Target, the molybdopterin synthase sulfur carrier subunit from Gammaproteobacteria: MTVKIVFFANLREALGVDSVDLQVSGSSSVSTLISQLAKRYSSEWLELLTAENIRIAVNHEMINEDAVVVDGDEVAFFPPVTGG

Starting antibody Fv: VH: EVQLVESGGGLVQPGGSLRLSCAASGFTLSDYYMHWVRQAPGKGLEWVASIRPSRGSTYYADSVKGRFTISADTSKNTAYLQMNSLRAEDTAVYYCARSDGIADDYWGQGTLVTVSS VL: DIQMTQSPSSLSASVGDRVTITCRASQRLSVRTFLAWYQQKPGKAPKLLIYSAILLESGVPSRFSGSRSGTDFTLTISSLQPEDFATYYCQQSSASGLLTFGQGTKVEIK

Here is the predicted structure of the unmutated complex.
Amino acid sequence: MTVKIVFFANLREALGVDSVDLQVSGSSSVSTLISQLAKRYSSEWLELLTAENIRIAVNHEMINEDAVVVDGDEVAFFPPVTGG
Amino acid sequence: EVQLVESGGGLVQPGGSLRLSCAASGFTLSDYYMHWVRQAPGKGLEWVASIRPSRGSTYYADSVKGRFTISADTSKNTAYLQMNSLRAEDTAVYYCARSDGIADDYWGQGTLVTVSS
Amino acid sequence: DIQMTQSPSSLSASVGDRVTITCRASQRLSVRTFLAWYQQKPGKAPKLLIYSAILLESGVPSRFSGSRSGTDFTLTISSLQPEDFATYYCQQSSASGLLTFGQGTKVEIK
Repeated sequence: MTVKIVFFANLREALGVDSVDLQVSGSSSVSTLISQLAKRYSSEWLELLTAENIRIAVNHEMINEDAVVVDGDEVAFFPPVTGG
Repeated sequence: EVQLVESGGGLVQPGGSLRLSCAASGFTLSDYYMHWVRQAPGKGLEWVASIRPSRGSTYYADSVKGRFTISADTSKNTAYLQMNSLRAEDTAVYYCARSDGIADDYWGQGTLVTVSS
Repeated sequence: DIQMTQSPSSLSASVGDRVTITCRASQRLSVRTFLAWYQQKPGKAPKLLIYSAILLESGVPSRFSGSRSGTDFTLTISSLQPEDFATYYCQQSSASGLLTFGQGTKVEIK
């Protein structure tokens, strides 16, 4: 099961990549993906992806709570508006 | 080889004070969150306080707010818990734990604090 | 504030049994909140088993697994071993440094 994670705007510069593909299990959620990215890369990824004002979409729909992800889903991270 | 060693526990009267230390080795304290978690005899785990030394951010459980102060000395790779105005319900084994922000992956052995007249 | 309620509070089981422990959050968790499971044996510090609800910590036997459904989180031991008799705690932790533990589930030998 594979999920595509995409980063927008200055998140791409801060993280050094535009997108990442992750292998996930059927019980995975967005918080699971964040944990896998933090373990795979660094604690800086955790801080950037969990910033208070960061916005997250699953398949182009913004989410406010943790959400289950399935095979073929796209999860997008948008940086906070200024002042972070 | 990650190790956390708590010290400073003991017997103290209500209203008294104690300072706990958590000496860290095998990692740099400022790269992590540090937590104090306590466990009263025969009871479950209760979070007490957290610090992110690199940011100086501190967080406290409501039950200890205003009485306890968490701090860190990064030059000594040591976290501290200053406990003031101690009450009988503060009696517990106090653990320090390291966290990457996701979970507590290493814990110390604990130090016993007994608050009794 | 999020409360974590574990069930059962205790259970008795035999070696080889499948054991399931549930932790219920009082509300849905945010993407910035992480669920972990810990094992604690008498007189010892807790040991991390599962992080982010489903991910197995390095060095932990594969008989341990975690799952989630809505606000329900489950720890499963597929075939209980003698060394698995312990108390198990769930924990939610916020990226802002706040933590809440469940009250614990004691697993005893039958």

The site spans the target's helical residues between V30 and T50, flanking loops that include S27 to S29 and I63 to D66, and strand residue I56. Antibody residues are marked heavy or light and numbered sequentially along each chain; unmarked residues belong to the target. None of these binders has been made or assayed, so all structures and binding effects are predictions. The baseline is the best design so far, initially the starting Fv.

Light R28 forms a salt bridge with E65, and light L55 rests against T32 and Q36. Does light R28G/L55K compromise binding relative to the baseline?

Yes, predicted binding weakens. The lysine keeps T32 and hydrogen-bonds to Q36, but glycine hardly reaches E65. Losing the charge pair or the hydrophobic leucine could be responsible.

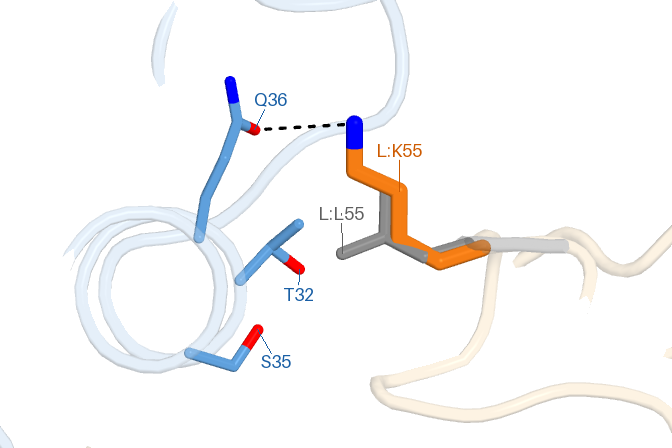
Light L55K beside T32, S35 and Q36, with the old side chain gray, the new one orange and target residues blue. These views use one predicted model apiece and draw its polar contacts as dashes; a bond that most other predictions lack is treated as absent in the text.

Light F34 lies against S31, I34 and L46, and framework residue light Y51 against K39. How does light F34Y/Y51F change affinity?

It probably lowers the modelled affinity. Light F51 still meets K39, but light Y34 loses I34, and heavy D100 loses its salt bridge to K39. An added hydroxyl may suit the nonpolar patch around I34 poorly.

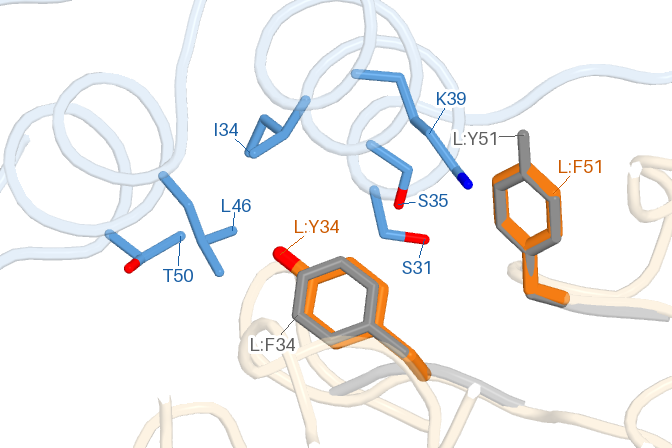
Light F34Y/Y51F with S31, I34, K39 and L46.

Heavy I102, in CDR-H3, touches S35 and L46, while light L29 makes a backbone hydrogen bond with D66. How does heavy I102W/light L29R compare with the baseline?

It is predicted to underperform. Tryptophan adds A38 and K39, and arginine preserves the backbone bond, although the heavy D100 bridge to K39 disappears. These contacts do not clearly explain the decline.

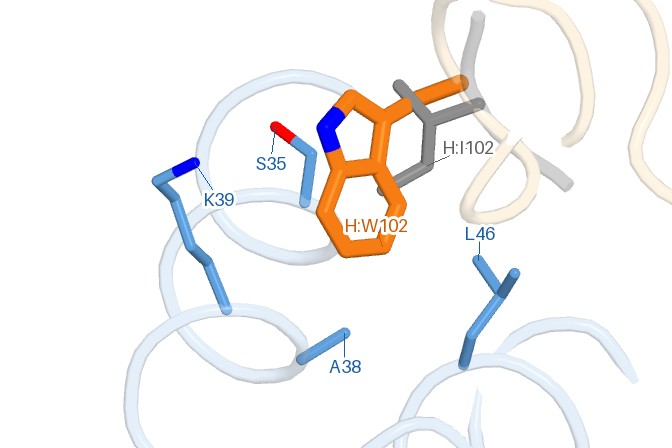
Heavy I102W against S35, A38, K39 and L46.

Light S52, in CDR-L2, hydrogen-bonds to S35, which heavy I102 also touches. Does heavy I102Y/light S52G compromise binding?

No, it is a predicted improvement, and both substitutions enter the baseline. Tyrosine covers S35, A38, K39 and L46, and the glycine backbone bonds to T32. Heavy D31 gains S43 and heavy Y33 gains E47, though heavy D100 loses its bridge. A broad ring and a smaller neighbor may together let the antibody settle closer on the helices.

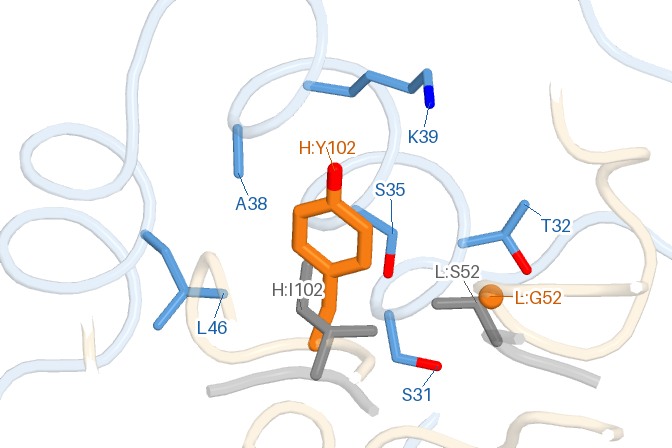
Heavy I102Y/light S52G with T32, S35, A38, K39 and L46.

Heavy Y102 now spans that helical surface, and light I54 sits against S27, S28 and T32. How does heavy Y102I/light I54D change affinity?

Predicted affinity falls. Isoleucine gives up A38 and K39, aspartate retains only a hydrogen bond to S27, and heavy Y33 loses E47. The heavy D100 bridge returns, but apparently cannot make up for the lost packing.

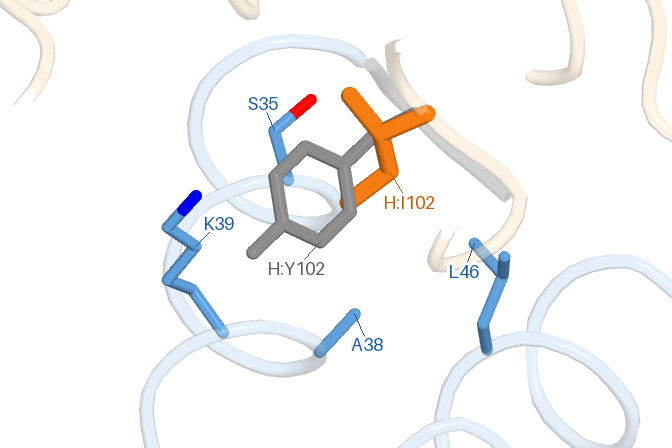
Heavy Y102I beside S35, A38, K39 and L46.

Heavy Y33 hydrogen-bonds to E47, and light V31, in CDR-L1, nestles against V30, I56 and D66. How does heavy Y33P/light V31I fare against the baseline?

It probably underperforms. Isoleucine adds I63 and E65, but proline makes no lasting contact. The heavy chain's bonds to S43 and the light L29 bond to D66 also vanish, suggesting that either substitution may shift its loop.

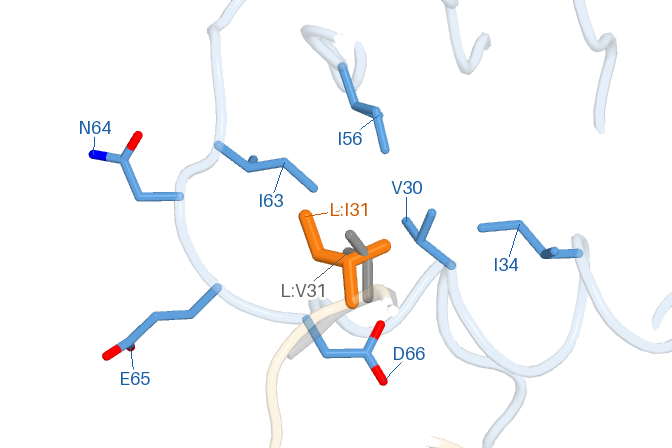
Light V31I among V30, I56, I63, E65 and D66.

Light Y51 leans on S35 and K39, and the light G52 backbone bonds to T32. Does light Y51L/G52S compromise binding?

Yes, the predicted loss is large. Serine keeps the T32 bond and regains S35, but leucine has no steady partner, and heavy D31 loses S43. Removing the ring beside K39 is a plausible cause, though the restored serine may contribute.

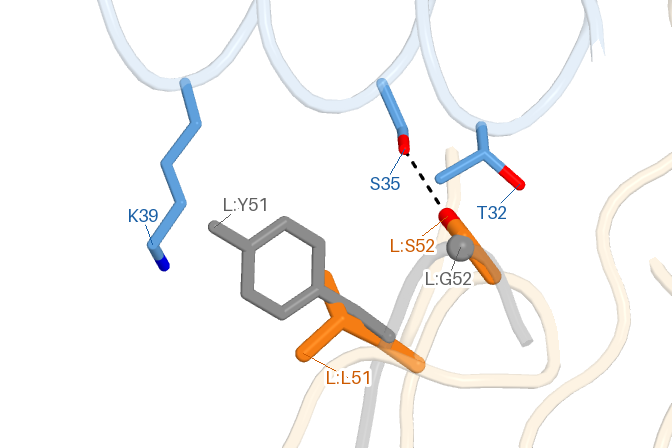
Light Y51L/G52S with T32, S35 and K39.

Heavy Y33 and heavy R52 both engage E47, the arginine through a salt bridge while also bonding to S43. How does heavy Y33D/R52Q change affinity?

Predicted affinity is about unchanged, and the baseline stays. Neither new residue holds a contact, and heavy R55 and light R28 lose their salt bridges. New contacts may compensate: heavy R55 and light F34 reach T50, and light V31 reaches I63.

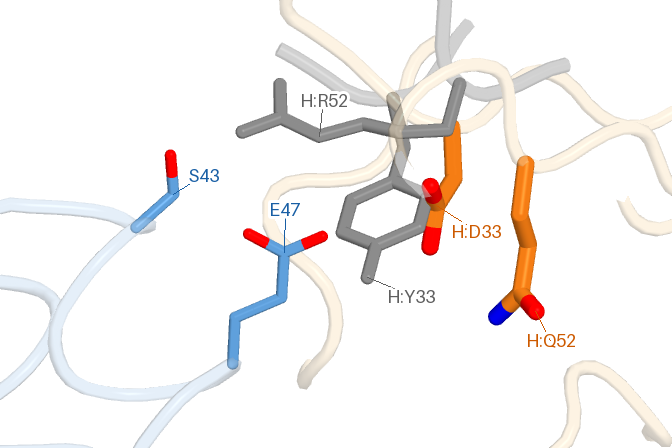
Heavy Y33D/R52Q near S43 and E47.

Light L29 bonds to D66 through its backbone, and light L55 covers T32 and Q36. How does light L29R/L55F compare with the baseline?

It is predicted to do far worse. This mutant cannot be placed reliably on the target, so its contacts are unknown. Phenylalanine might crowd the helix, or arginine might unsettle CDR-L1.

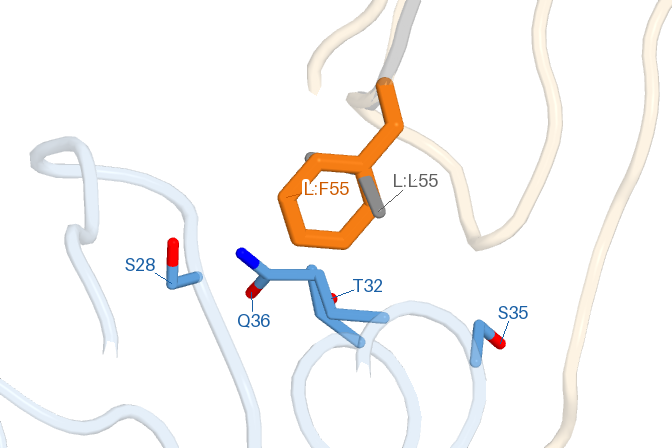
Light L55F laid onto the baseline's pose, near S28, T32, S35 and Q36.

Heavy Y102 and light Y51 share S35 and K39, with the former also reaching A38 and L46. Does heavy Y102H/light Y51T compromise binding?

Yes, computed binding is weaker. Histidine hydrogen-bonds to S35 but loses A38, threonine only grazes K39, and heavy Y33 loses its bond to E47. The smaller side chains probably cover this helix less fully.

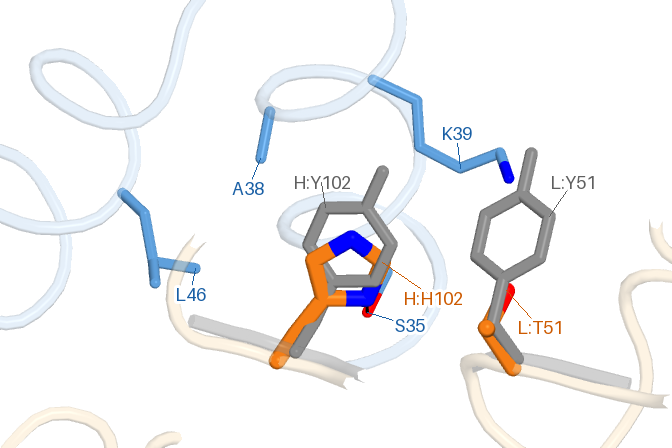
Heavy Y102H/light Y51T with S35, A38, K39 and L46.

Heavy R55, in CDR-H2, pairs with E47, and light R28 pairs with E65. How does heavy R55I/light R28M change affinity?

It is expected to lower it. Methionine still touches E65, but isoleucine has no stable contact, and both salt bridges are gone. Nonpolar contact seems a poor replacement for charge pairing at one or both positions.

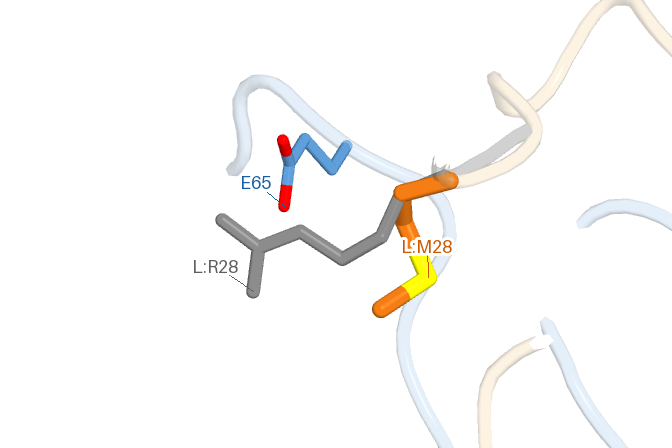
Light R28M beside E65.

Light S30 only brushes S31 and D66, whereas light Y51 rests on S35 and K39. How does light S30D/Y51K fare against the baseline?

It falls far short in the prediction, with no dependable binding arrangement. Like charges may repel, aspartate near D66 and lysine near K39, and the aromatic ring is lost as well.

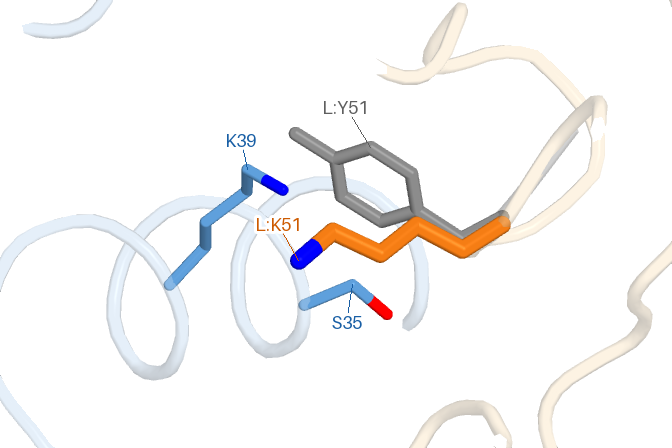
Light Y51K laid onto the baseline's pose, beside S35 and K39.

Heavy R52 engages S43 and E47, and light I54 contacts S27, S28 and T32. Does heavy R52L/light I54S compromise binding?

Yes, predicted binding suffers. Leucine scarcely meets E47, and serine trades the packing for a bond to the S27 backbone. Since an earlier mutant tolerates losing heavy R52, the missing isoleucine is the likelier cause.

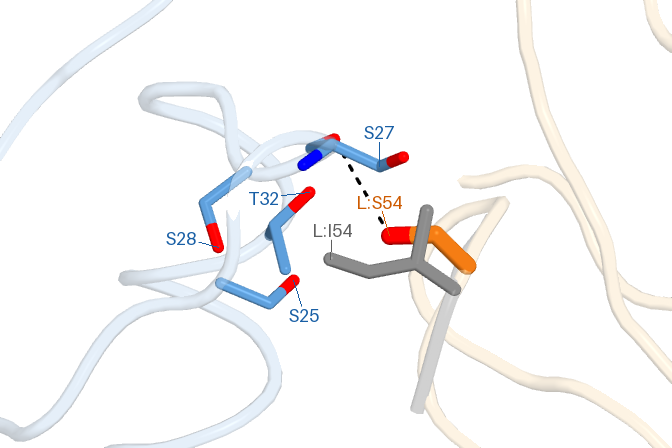
Light I54S with S25, S27, S28 and T32.

Heavy Y33, in CDR-H1, lies against E47 and hydrogen-bonds to it, while light R28 bridges to E65. How does heavy Y33R/light R28G change affinity?

Modelled affinity drops. Heavy R33 forms a salt bridge with E47, but glycine lets go of E65, and heavy R52 loses S43. The cost of removing light R28 may outweigh anything the new bridge offers.

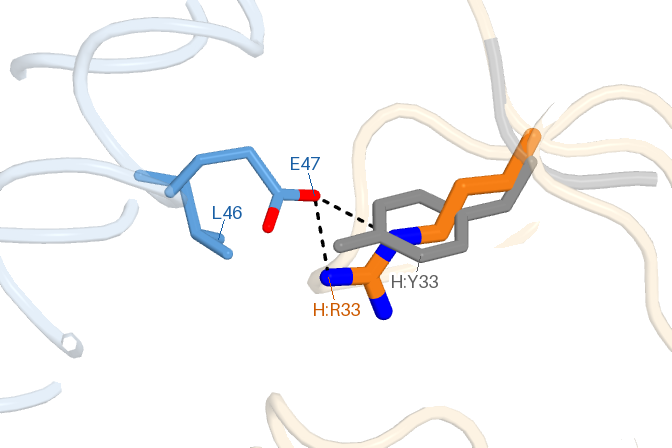
Heavy Y33R beside L46 and E47.

In the baseline, heavy Y33 still bonds to E47, and heavy D100 only skims S43 and L46. How does heavy Y33R/D100S compare?

It probably outperforms the baseline, and both substitutions are carried forward. Arginine bridges to E47, serine remains peripheral, and heavy R52 loses S43. Light V31 gains I63 and a backbone bond with N64. Adding positive charge and removing negative charge may suit the acidic surface around E47, but neither substitution is tested alone.

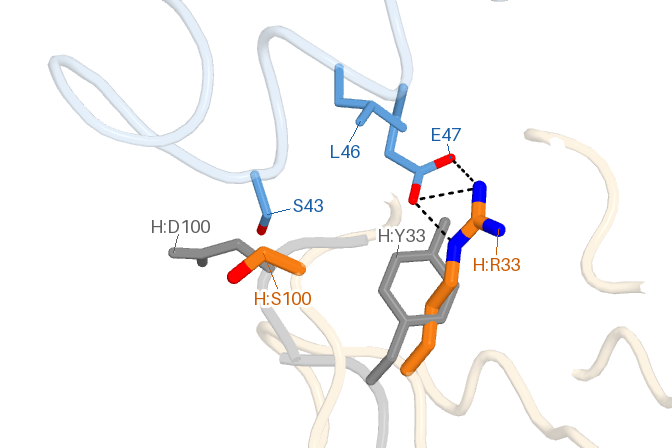
Heavy Y33R/D100S with S43, L46 and E47.

Heavy R52 forms a salt bridge with E47, and heavy S100 lies at the edge of S43 and L46. Does heavy R52F/S100D compromise binding?

Yes, it is predicted to. Phenylalanine touches E47 without pairing with its charge. Aspartate bridges to K39, while heavy Y102 leaves S35, A38 and K39 for T50. The new bridge may come at the expense of the tyrosine's packing.

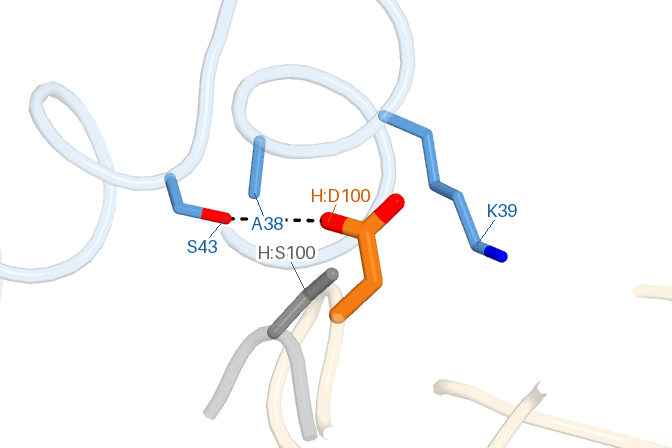
Heavy S100D near A38, K39 and S43.

Heavy D31 bonds to S43 through its backbone, and light L55 sits on T32 and Q36. How does heavy D31S/light L55N change affinity?

It probably lowers the computed affinity. Serine preserves the backbone bond. Asparagine bonds to S35 and Q36 but loses T32, and light V31 loses N64. The added polar bonds may not repay the loss of leucine's packing.

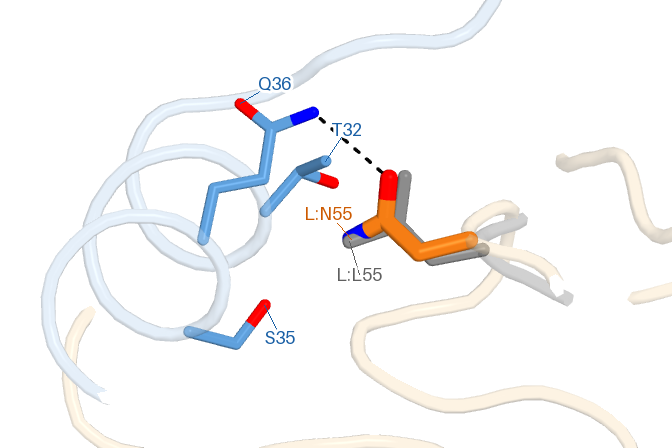
Light L55N beside T32, S35 and Q36.

Heavy S100 makes little contact, while heavy Y102 covers S35, A38, K39 and L46. How does heavy S100I/Y102L fare against the baseline?

It is predicted to underperform by a wide margin. Isoleucine reaches K39 and S43, but leucine loses A38 and K39, and light V31 loses N64. Two aliphatic side chains apparently cannot stand in for the serine and tyrosine pair.

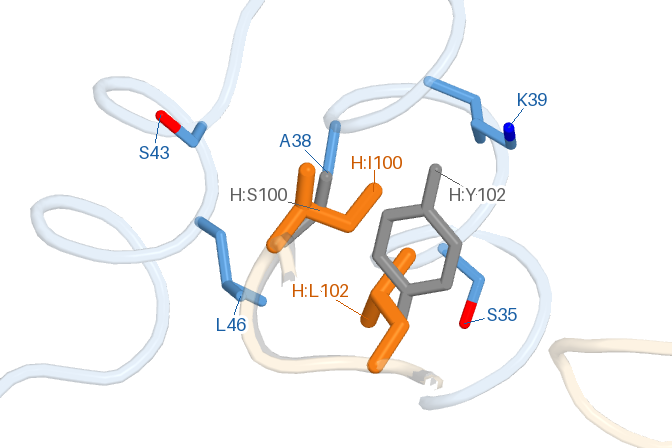
Heavy S100I/Y102L with S35, A38, K39, S43 and L46.

The best design overall carries heavy Y33R/D100S/I102Y and light S52G. It is predicted to bind far better than the start, with a confidently modelled interface: VH: EVQLVESGGGLVQPGGSLRLSCAASGFTLSDYRMHWVRQAPGKGLEWVASIRPSRGSTYYADSVKGRFTISADTSKNTAYLQMNSLRAEDTAVYYCARSSGYADDYWGQGTLVTVSS VL: DIQMTQSPSSLSASVGDRVTITCRASQRLSVRTFLAWYQQKPGKAPKLLIYGAILLESGVPSRFSGSRSGTDFTLTISSLQPEDFATYYCQQSSASGLLTFGQGTKVEIK

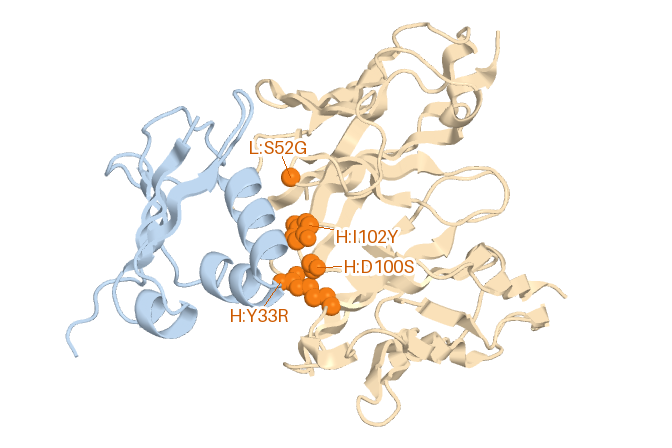
The final complex, with the target pale blue, the binder pale orange and side chains that differ from the start as orange spheres.

Because substitutions come in pairs, preferences at single positions are inferences. The predictions favor aromatic cover over S35 and K39, from tyrosines at heavy 102 and light 51, alongside glycine at light 52 and a small, neutral residue at heavy 100. They also favor hydrophobic packing around that center: light F34 on I34 and L46, light V31 on V30 and I56, and light I54 and light L55 around T32.

At the acidic edges, the favored design uses arginines: light R28 for E65, light R68 for D66, and heavy R33 and heavy R52 for E47, although the E47 contacts appear more replaceable. Light R32 bonds to the target backbone around T50, and light E57 pairs with K39; like light R68, neither is varied.

The predictions argue against shrinking the central tyrosines, removing light R28, placing arginine at light 29, or exchanging the CDR-L2 hydrophobic residues for polar ones. An extra hydrogen bond or salt bridge seldom appears to help on this target when it costs well-fitted packing.